Scientist: The target is the probable chemoreceptor glutamine deamidase CheD from Alphaproteobacteria.

Target sequence: MSEAVIAPRERMIHVGQGEHHVSDAEGVVMTTILGSCIAACIRDPGLGLGGMNHFLLPEGDGGMNEDEARRYGVNAMEILINSLLRAGARRDRLEAKLFGGGAMFDRLRNIGAENAAFAKRFLSAEGIPVVGGDTGGTLARRIRYRPTTGQAMQRLLTDADPSVFTAERKLATPPPAPSGDLELF

Starting minibinder sequence: VKIIILKYNPDAEDDDDEFVYLNSDNTIYVSNKEALKLYVKYYKEKGFKIEKEDDTYYVYEDEQ

Backbone model:
């Protein structure tokens, strides 16, 4: 293909936060940009069928919403898995790659690590092996994933526009509150 | 110990020179010297041990 033969045009599908896509079409490449968010790329290699999600665990205010944050992450993962199953995938053949989870904000809470740890725990509990990927670090990244083959490409971004990560910054920023006051009461 | 092999491959064709392939075979081909430097720095900052031989970097993923 790279040797003077014109390659077929690839079809790029962008996966935004809170979205997911599944496909078995050759030439489809799923792409996303990740800071502290996670993309789970899951496929059935026996069918050439795969998908990608993009999610971020919401923060529970004062810790009271921890169950809600977990439920949100579980829901995002279950929606992707269920979409694969409805398209004919077998649960016992699924394999995953994980991307994202960067520590994006200097001296703030590392929500990227929390997101990555959640995704790894979820997939382990579901019996879905994580066979590749790249999580952590301090750089944003763009991911390209071919769902029919499981091939993934990553570009580390050194000049990402900070406005892309506004929601993540809010989650990483502690609430403005007097320090230690709750502990005295 | 997981070994990641970073190799410079200028023959890789891509519309975006800084993309690298993250397959499960532990070899990452990098078509751009700037991308190679970036990935070496990236793995160093993650605490991985790196050994260089010519234009190839061997990255050892150790427990912290």
């Amino acid at each position: 293909m790279s040797e003077a033969v014109i390659a077929p045009r690839e079809r790029m599908i962008h996966v935004g936060q809170g979205e997911h896509h599944v496909s078995d079409a050759e030439g489809v490449v799923m792409t996303t940009i990740l800071g502290s968010c996670i993309a789970a790329c899951i496929r059935d290699p026996g069918l050439g069928l795969g998908g990608m999600n993009h999610f971020l665990l919401p923060e529970g205010d004062g810790g009271m919403n921890e169950d809600e944050a977990r439920r949100y992450g579980v829901n995002a993962m279950e929606i992707l898995i269920n979409s694969l199953l409805r398209a004919g995938a077998r649960r016992d053949r699924l394999e995953a790659k994980l991307f994202g989870g960067g520590a994006m904000f200097d001296r703030l809470r590392n929500i990227g690590a929390e997101n990555a740890a959640f995704a790894k725990r979820f997939l382990s509990a579901e019996g879905i092996p994580v066979v590749g990927g790249d999580t952590g670090g301090t750089l944003a990244r763009r991911i390209r994933y071919r769902p029919t083959t499981g091939q993934a490409m990553q570009r580390l971004l050194t000049d990402a526009d900070p406005s892309v990560f506004t929601a993540e910054r809010k989650l990483a920023t502690p609430p403005p509150a007097p320090s230690g006051d709750l502990e005295l009461f | 110990v997981k070994i990641i092999i970073l190799k410079y491959n200028p023959d890789a064709e891509d519309d975006d020179d800084e993309f690298v392939y993250l397959n499960s075979d532990n070899t990452i081909y990098v078509s751009n010297k700037e991308a190679l430097k970036l990935y070496v720095k990236y793995y160093k900052e993650k605490g991985f041990k790196i050994e260089k031989e010519d234009d190839t970097y061997y990255v050892y993923e150790d427990e912290q």

Colleague: Every structure here, and every verdict on whether a swap strengthens, weakens or maintains binding, is computed rather than measured.

Scientist: The first step swaps the binder's Phe19 to Glu. This loop residue packs against the target's Arg142, Arg144, Met153, Gln154 and Arg155. What happens?

Colleague: Predicted affinity is about the same, so the parent sequence, the best so far, keeps Phe19. Glutamate forms salt bridges with Arg142 and Arg144 but loses Gln154 and Arg155. Charge pairing may roughly repay the lost packing.

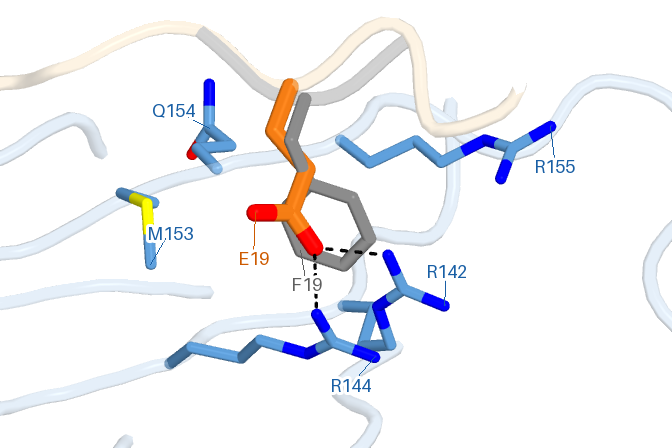
Phe19 to Glu beside target Arg142, Arg144 and Met153, with the old side chain gray, the new one orange and target residues blue. The close-ups each come from a single predicted structure, whose polar contacts are dashed; only those that persist from model to model count as bonds in the text.

Scientist: What about the binder's Asp14 to Glu, in a loop with no steady target contact?

Colleague: The swap is predicted to be harmless, but it is not adopted. The longer side chain carries the same charge and finds no lasting partner either.

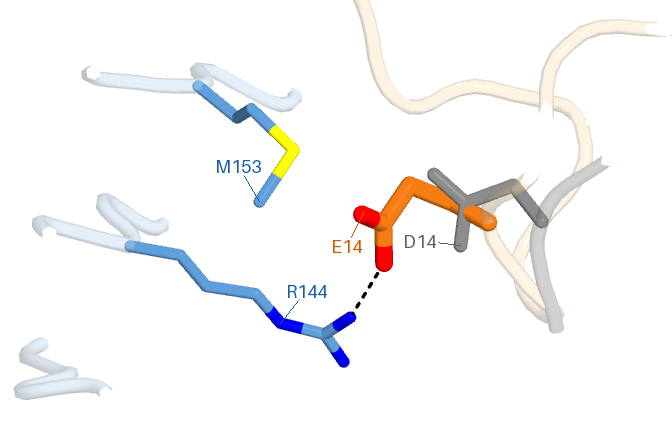
Asp14 to Glu, with target Arg144 and Met153.

Scientist: In the binder's second strand, Leu22 packs on target Phe99 and Gln154 and makes a backbone hydrogen bond with Ala152. How does Leu22 to Val fare?

Colleague: Predicted affinity is much higher, and Val22 enters the parent sequence. It keeps the Ala152 bond and Phe99 contact, trades Gln154 for Gly133, and adds a hydrogen bond from its backbone to Lys97. The binder's Val20 now packs on Gln154, and its Ser24 on Val131. Valine is shorter and well suited to strands, so it probably lets this one settle closer to the target.

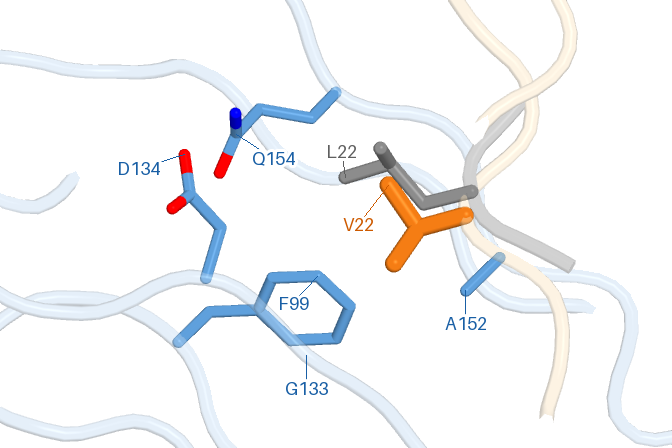
Leu22 to Val amid target Phe99, Gly133, Ala152 and Gln154.

Scientist: Next come Leu38 to Gln and Tyr42 to Ala together, in the binder's first helix. Leu38 rests on target Leu156 and Thr158, while Tyr42 packs on Asp134 and Leu156 and hydrogen-bonds to Asp134 and Arg141.

Colleague: The pair is computed to be strongly unfavorable and is dropped. No reliable bound arrangement emerges, so there are no new contacts to describe. Losing two hydrophobic partners of Leu156 is a plausible cause, though the blame cannot be divided between the swaps.

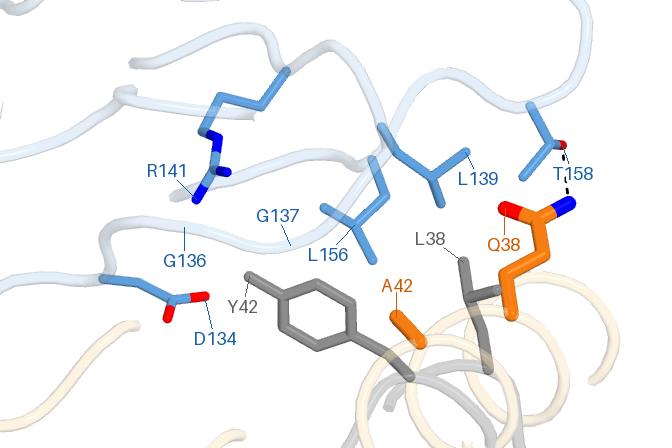
Leu38 to Gln and Tyr42 to Ala, with target Asp134, Arg141, Leu156 and Thr158.

Scientist: And Asn26 to Gly? It lies in the binder's third strand and has no consistent contact with the target.

Colleague: That design is predicted to bind far worse, so Asn26 stays. Glycine makes no steady contact either. Elsewhere, the binder's Val20 loses its packing on Gln154, while its Val22 gains packing on Ala152 and its Tyr42 reaches Gly136 and Gly137. These shifts don't explain so large a drop. Perhaps glycine's flexibility unsettles the binder's sheet.

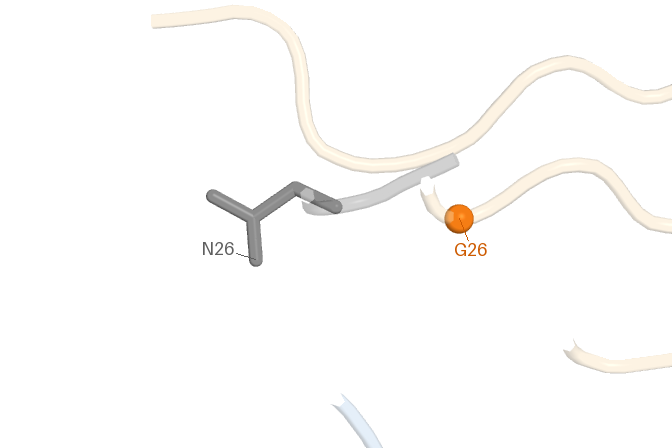
Asn26 to Gly, with no target residue near enough to draw.

Scientist: Back in the binder's second strand, Val20 packs on target Gln154 and shares a backbone hydrogen bond with it. What does Val20 to Ala do?

Colleague: It is predicted to be helpful, and Ala20 is carried forward. The backbone bond survives while the packing disappears. The main chain seems to be what matters here, and a small side chain may ease the fit, though the contacts alone don't account for the gain.

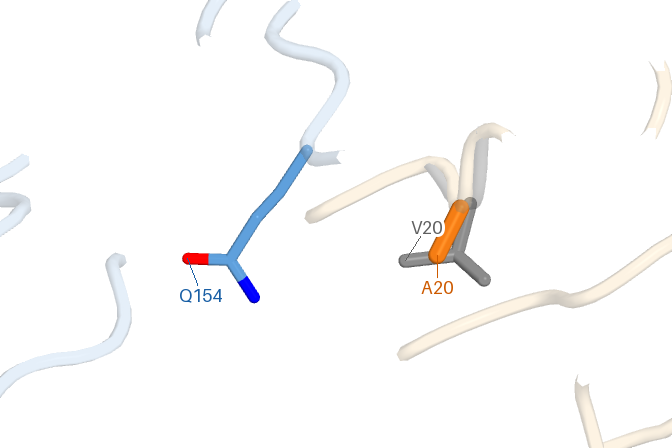
Val20 to Ala next to target Gln154.

Scientist: This step combines Asp14 to Asn with Asp17 to Pro. Neither of these binder loop residues touches the target steadily.

Colleague: The design is predicted to bind better, and both swaps join the parent sequence. Asn14 only grazes target Met153 and Pro17 has no lasting contact, so the interface offers little explanation. Proline may stiffen the loop, or removing two charges may ease repulsion within this acidic stretch. Neither swap can be credited alone.

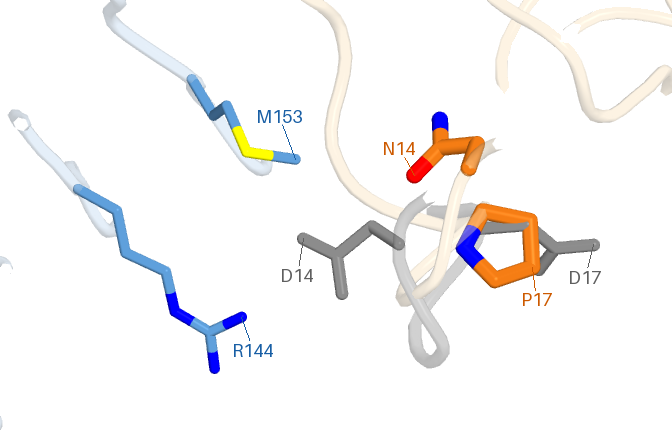
Asp14 to Asn and Asp17 to Pro, with target Arg144 and Met153.

Scientist: The binder's Ser24, in the second strand, lies against target Val131. What comes of Ser24 to Asp?

Colleague: Predicted affinity is essentially unchanged, and Ser24 remains. Aspartate keeps the Val131 contact and forms a salt bridge with Lys97, but it also sits near the negatively charged Glu95. Attraction and repulsion may cancel.

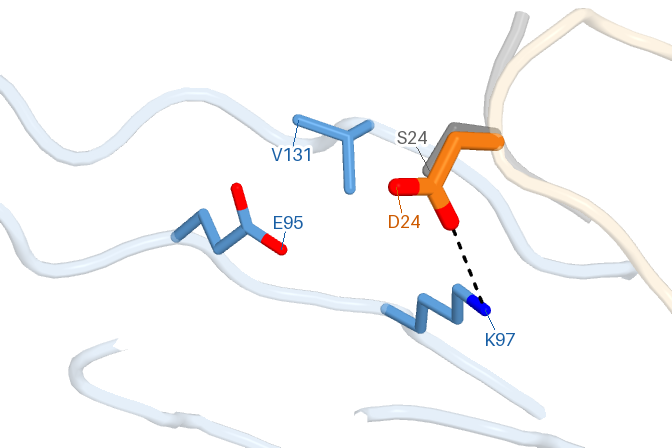
Ser24 to Asp near target Glu95, Lys97 and Val131.

Scientist: How about Tyr42 to Arg on the binder's helix? The tyrosine packs on target Asp134 and Leu156 and hydrogen-bonds to Asp134, Arg141 and the Gly136 backbone.

Colleague: That is predicted to be very harmful, and Tyr42 is retained. Arginine pairs with Asp134 and packs on Gly137, but it leaves Leu156 and brings positive charge close to Arg141. The binder's Lys46 loses its Asp134 salt bridge and Gly137 contact, and its Tyr39 loses a bond to the Gln154 backbone. A neutral ring with a hydroxyl probably suits a site that mixes both charges with hydrophobic surface.

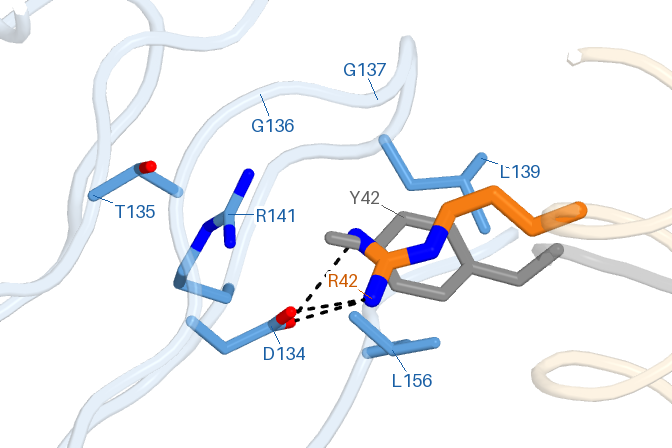
Tyr42 to Arg among target Asp134, Gly136, Gly137, Arg141 and Leu156.

Scientist: Phe19 to Glu comes up again, now in the current parent sequence. The binder's ring still covers target Arg142, Arg144, Met153, Gln154 and Arg155.

Colleague: Once more the design is predicted to bind about as well, and Phe19 stays. Glu19 bridges to Arg142 and Arg144 and packs on Met153. The binder's Asp15 also pairs with Arg144, and its Asp16 with Arg142. This arginine patch apparently accepts either aromatic packing or acidic partners.

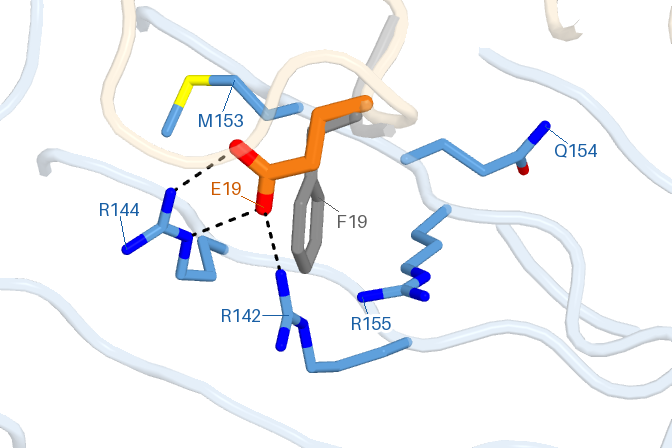
Phe19 to Glu in the updated binder, with target Arg142, Arg144, Met153, Gln154 and Arg155.

Scientist: The binder's helix residue Lys46 forms a salt bridge with target Asp134, bonds to the Thr135 backbone and packs on Gly137. What follows from Lys46 to Gln?

Colleague: The swap is computed to be neutral and is not kept. Glutamine retains only the Gly137 contact, but the binder's Tyr43 now hydrogen-bonds to Asp134, which may make up for the lost salt bridge.

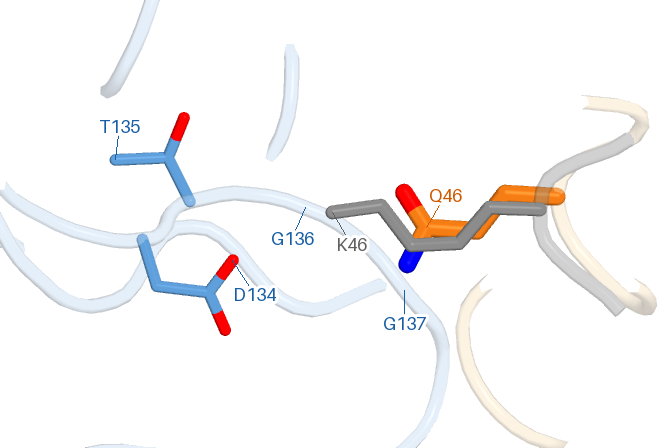
Lys46 to Gln beside target Asp134, Thr135 and Gly137.

Scientist: Now take Ser24 to Asp together with Asn26 to Met. In this parent sequence, the binder's Ser24 packs on target Val131, and its Asn26 just brushes Val131 and Gly132.

Colleague: Predicted affinity is lower, so both are set aside. Asp24 again contacts Val131 and Lys97 near Glu95, and Met26 packs on Gly132. Since Asp24 alone makes little difference, suspicion falls on Met26 or the combination. The contacts don't explain the loss, but with the glycine result it suggests that asparagine supports the binder's local shape.

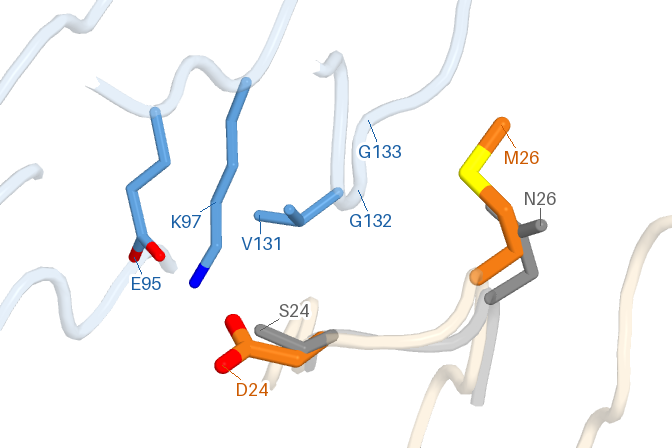
Ser24 to Asp and Asn26 to Met, with target Glu95, Lys97, Val131 and Gly132.

Scientist: What about the binder's Ala20 to Asp with Tyr39 to Asp? Ala20 makes the strand's backbone bond to target Gln154. Tyr39, on the helix, hydrogen-bonds to Gln154, including its backbone, and packs on Leu156.

Colleague: Together they are computed to be highly unfavorable and are discarded. The binder has no dependable predicted placement on the target. Aspartate is a poor strand former and cannot match tyrosine's reach or hydrophobic surface, so either swap could be responsible.

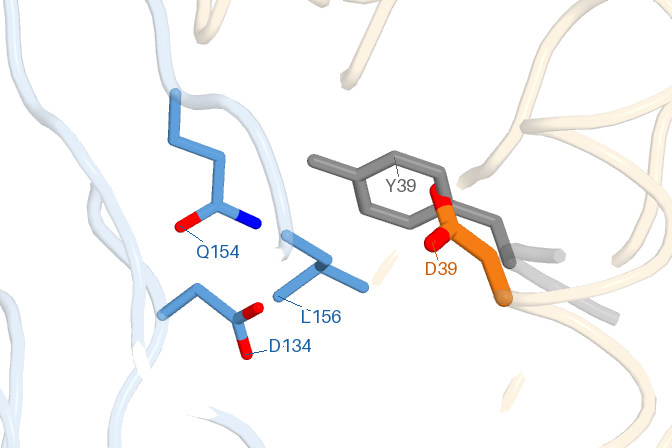
Tyr39 to Asp, one of the two swaps, with target Asp134, Gln154 and Leu156.

Scientist: And Tyr39 to Arg alone, replacing that same binder ring against target Gln154 and Leu156?

Colleague: The design is predicted to bind much worse, and Tyr39 keeps its place. Arginine makes only glancing contact with Asp134, Gln154 and Leu156, and the hydrogen bonds are gone. The site seems to need a rigid ring that packs while positioning its hydroxyl.

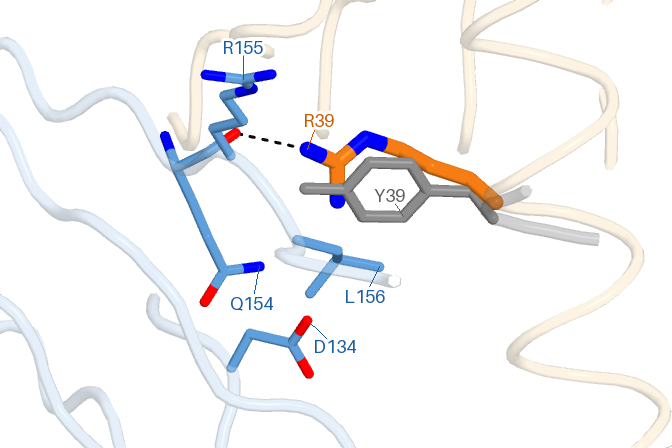
Tyr39 to Arg near target Asp134, Gln154, Arg155 and Leu156.

Scientist: The binder's loop residue Glu18 packs on target Arg155 and forms a salt bridge with it. How does Glu18 to Gly turn out?

Colleague: It is predicted to be harmless, though the parent sequence keeps Glu18. Glycine hardly reaches Gln154 and Arg155, while the binder's Asp15 gains a salt bridge with Arg144. The acidic loop may simply exchange one charge pair for another.

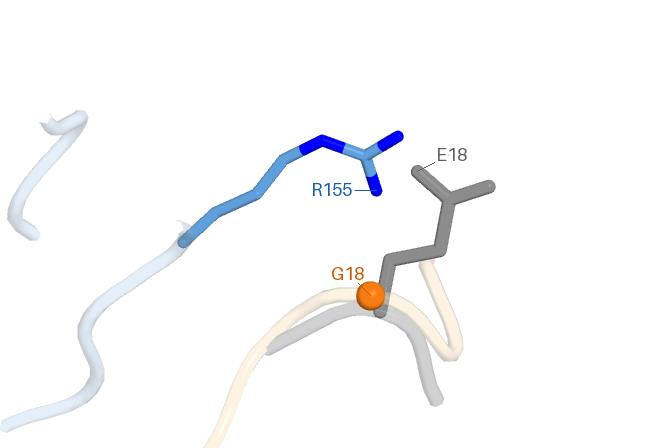
Glu18 to Gly beside target Arg155.

Scientist: What does Val22 to Asn do? The binder's valine packs on target Phe99 and Gly133, and its backbone bonds to Lys97 and Ala152.

Colleague: Predicted affinity is far lower, so Val22 stays. Asparagine preserves both hydrogen bonds but loses the packing on Phe99 and Gly133, and the binder's Ser24 comes off Val131. Taken with leucine's showing, this suggests the spot needs a side chain both compact and nonpolar.

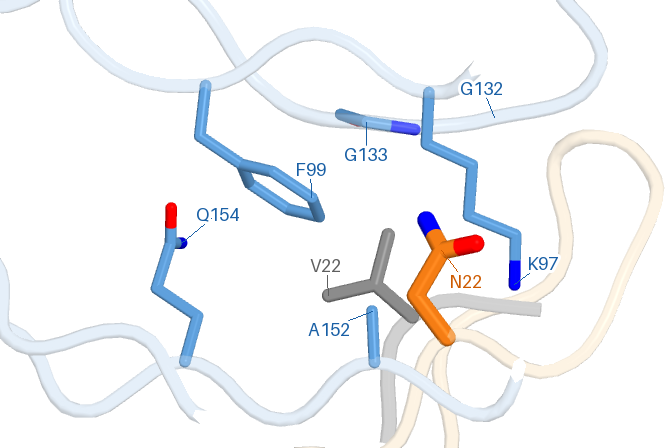
Val22 to Asn amid target Lys97, Phe99, Gly133 and Ala152.

Scientist: Which design comes out best overall?

Colleague: The one carrying Leu22 to Val, Val20 to Ala, Asp14 to Asn and Asp17 to Pro. It is predicted to bind far better than the start, with a confidently modelled interface.

Final sequence: VKIIILKYNPDAENDDPEFAYVNSDNTIYVSNKEALKLYVKYYKEKGFKIEKEDDTYYVYEDEQ

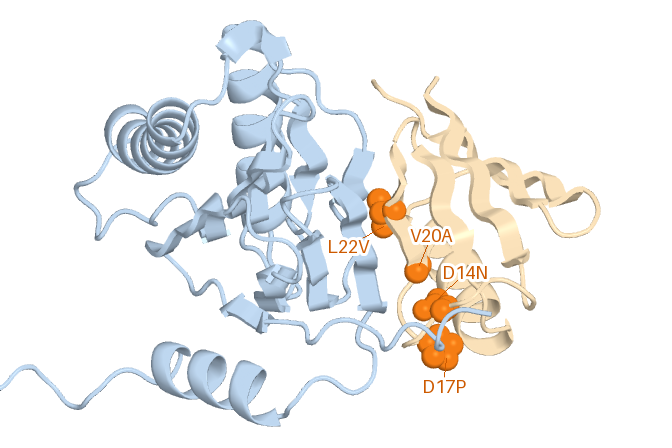
The final complex, with the target pale blue, the binder pale orange and the side chains that differ from the start as orange spheres.

Scientist: So what does this target want from a binder?

Colleague: The predictions favor a binder strand that pairs with the target backbone at Ala152 and Gln154, with a small alanine at position 20 and a compact, nonpolar valine at 22 against target Phe99 and Gly133. On the binder's helix, they favor Tyr39 and Tyr42, which pack on target Leu156 while hydrogen-bonding to Gln154, Asp134 and Arg141. Binder Leu38 packs alongside, though its own contribution is not isolated.

The binder's loop does better with Asn14 and Pro17 together, and its position 19 accepts an aromatic or acidic side chain against the target's arginines. Binder positions 18, 24 and 46 tolerate the single swaps tried, and extra salt bridges bring no clear predicted gain. The predictions argue against arginine in place of either interface tyrosine at 39 or 42, a longer or polar side chain at 22, and replacing Asn26, especially with glycine.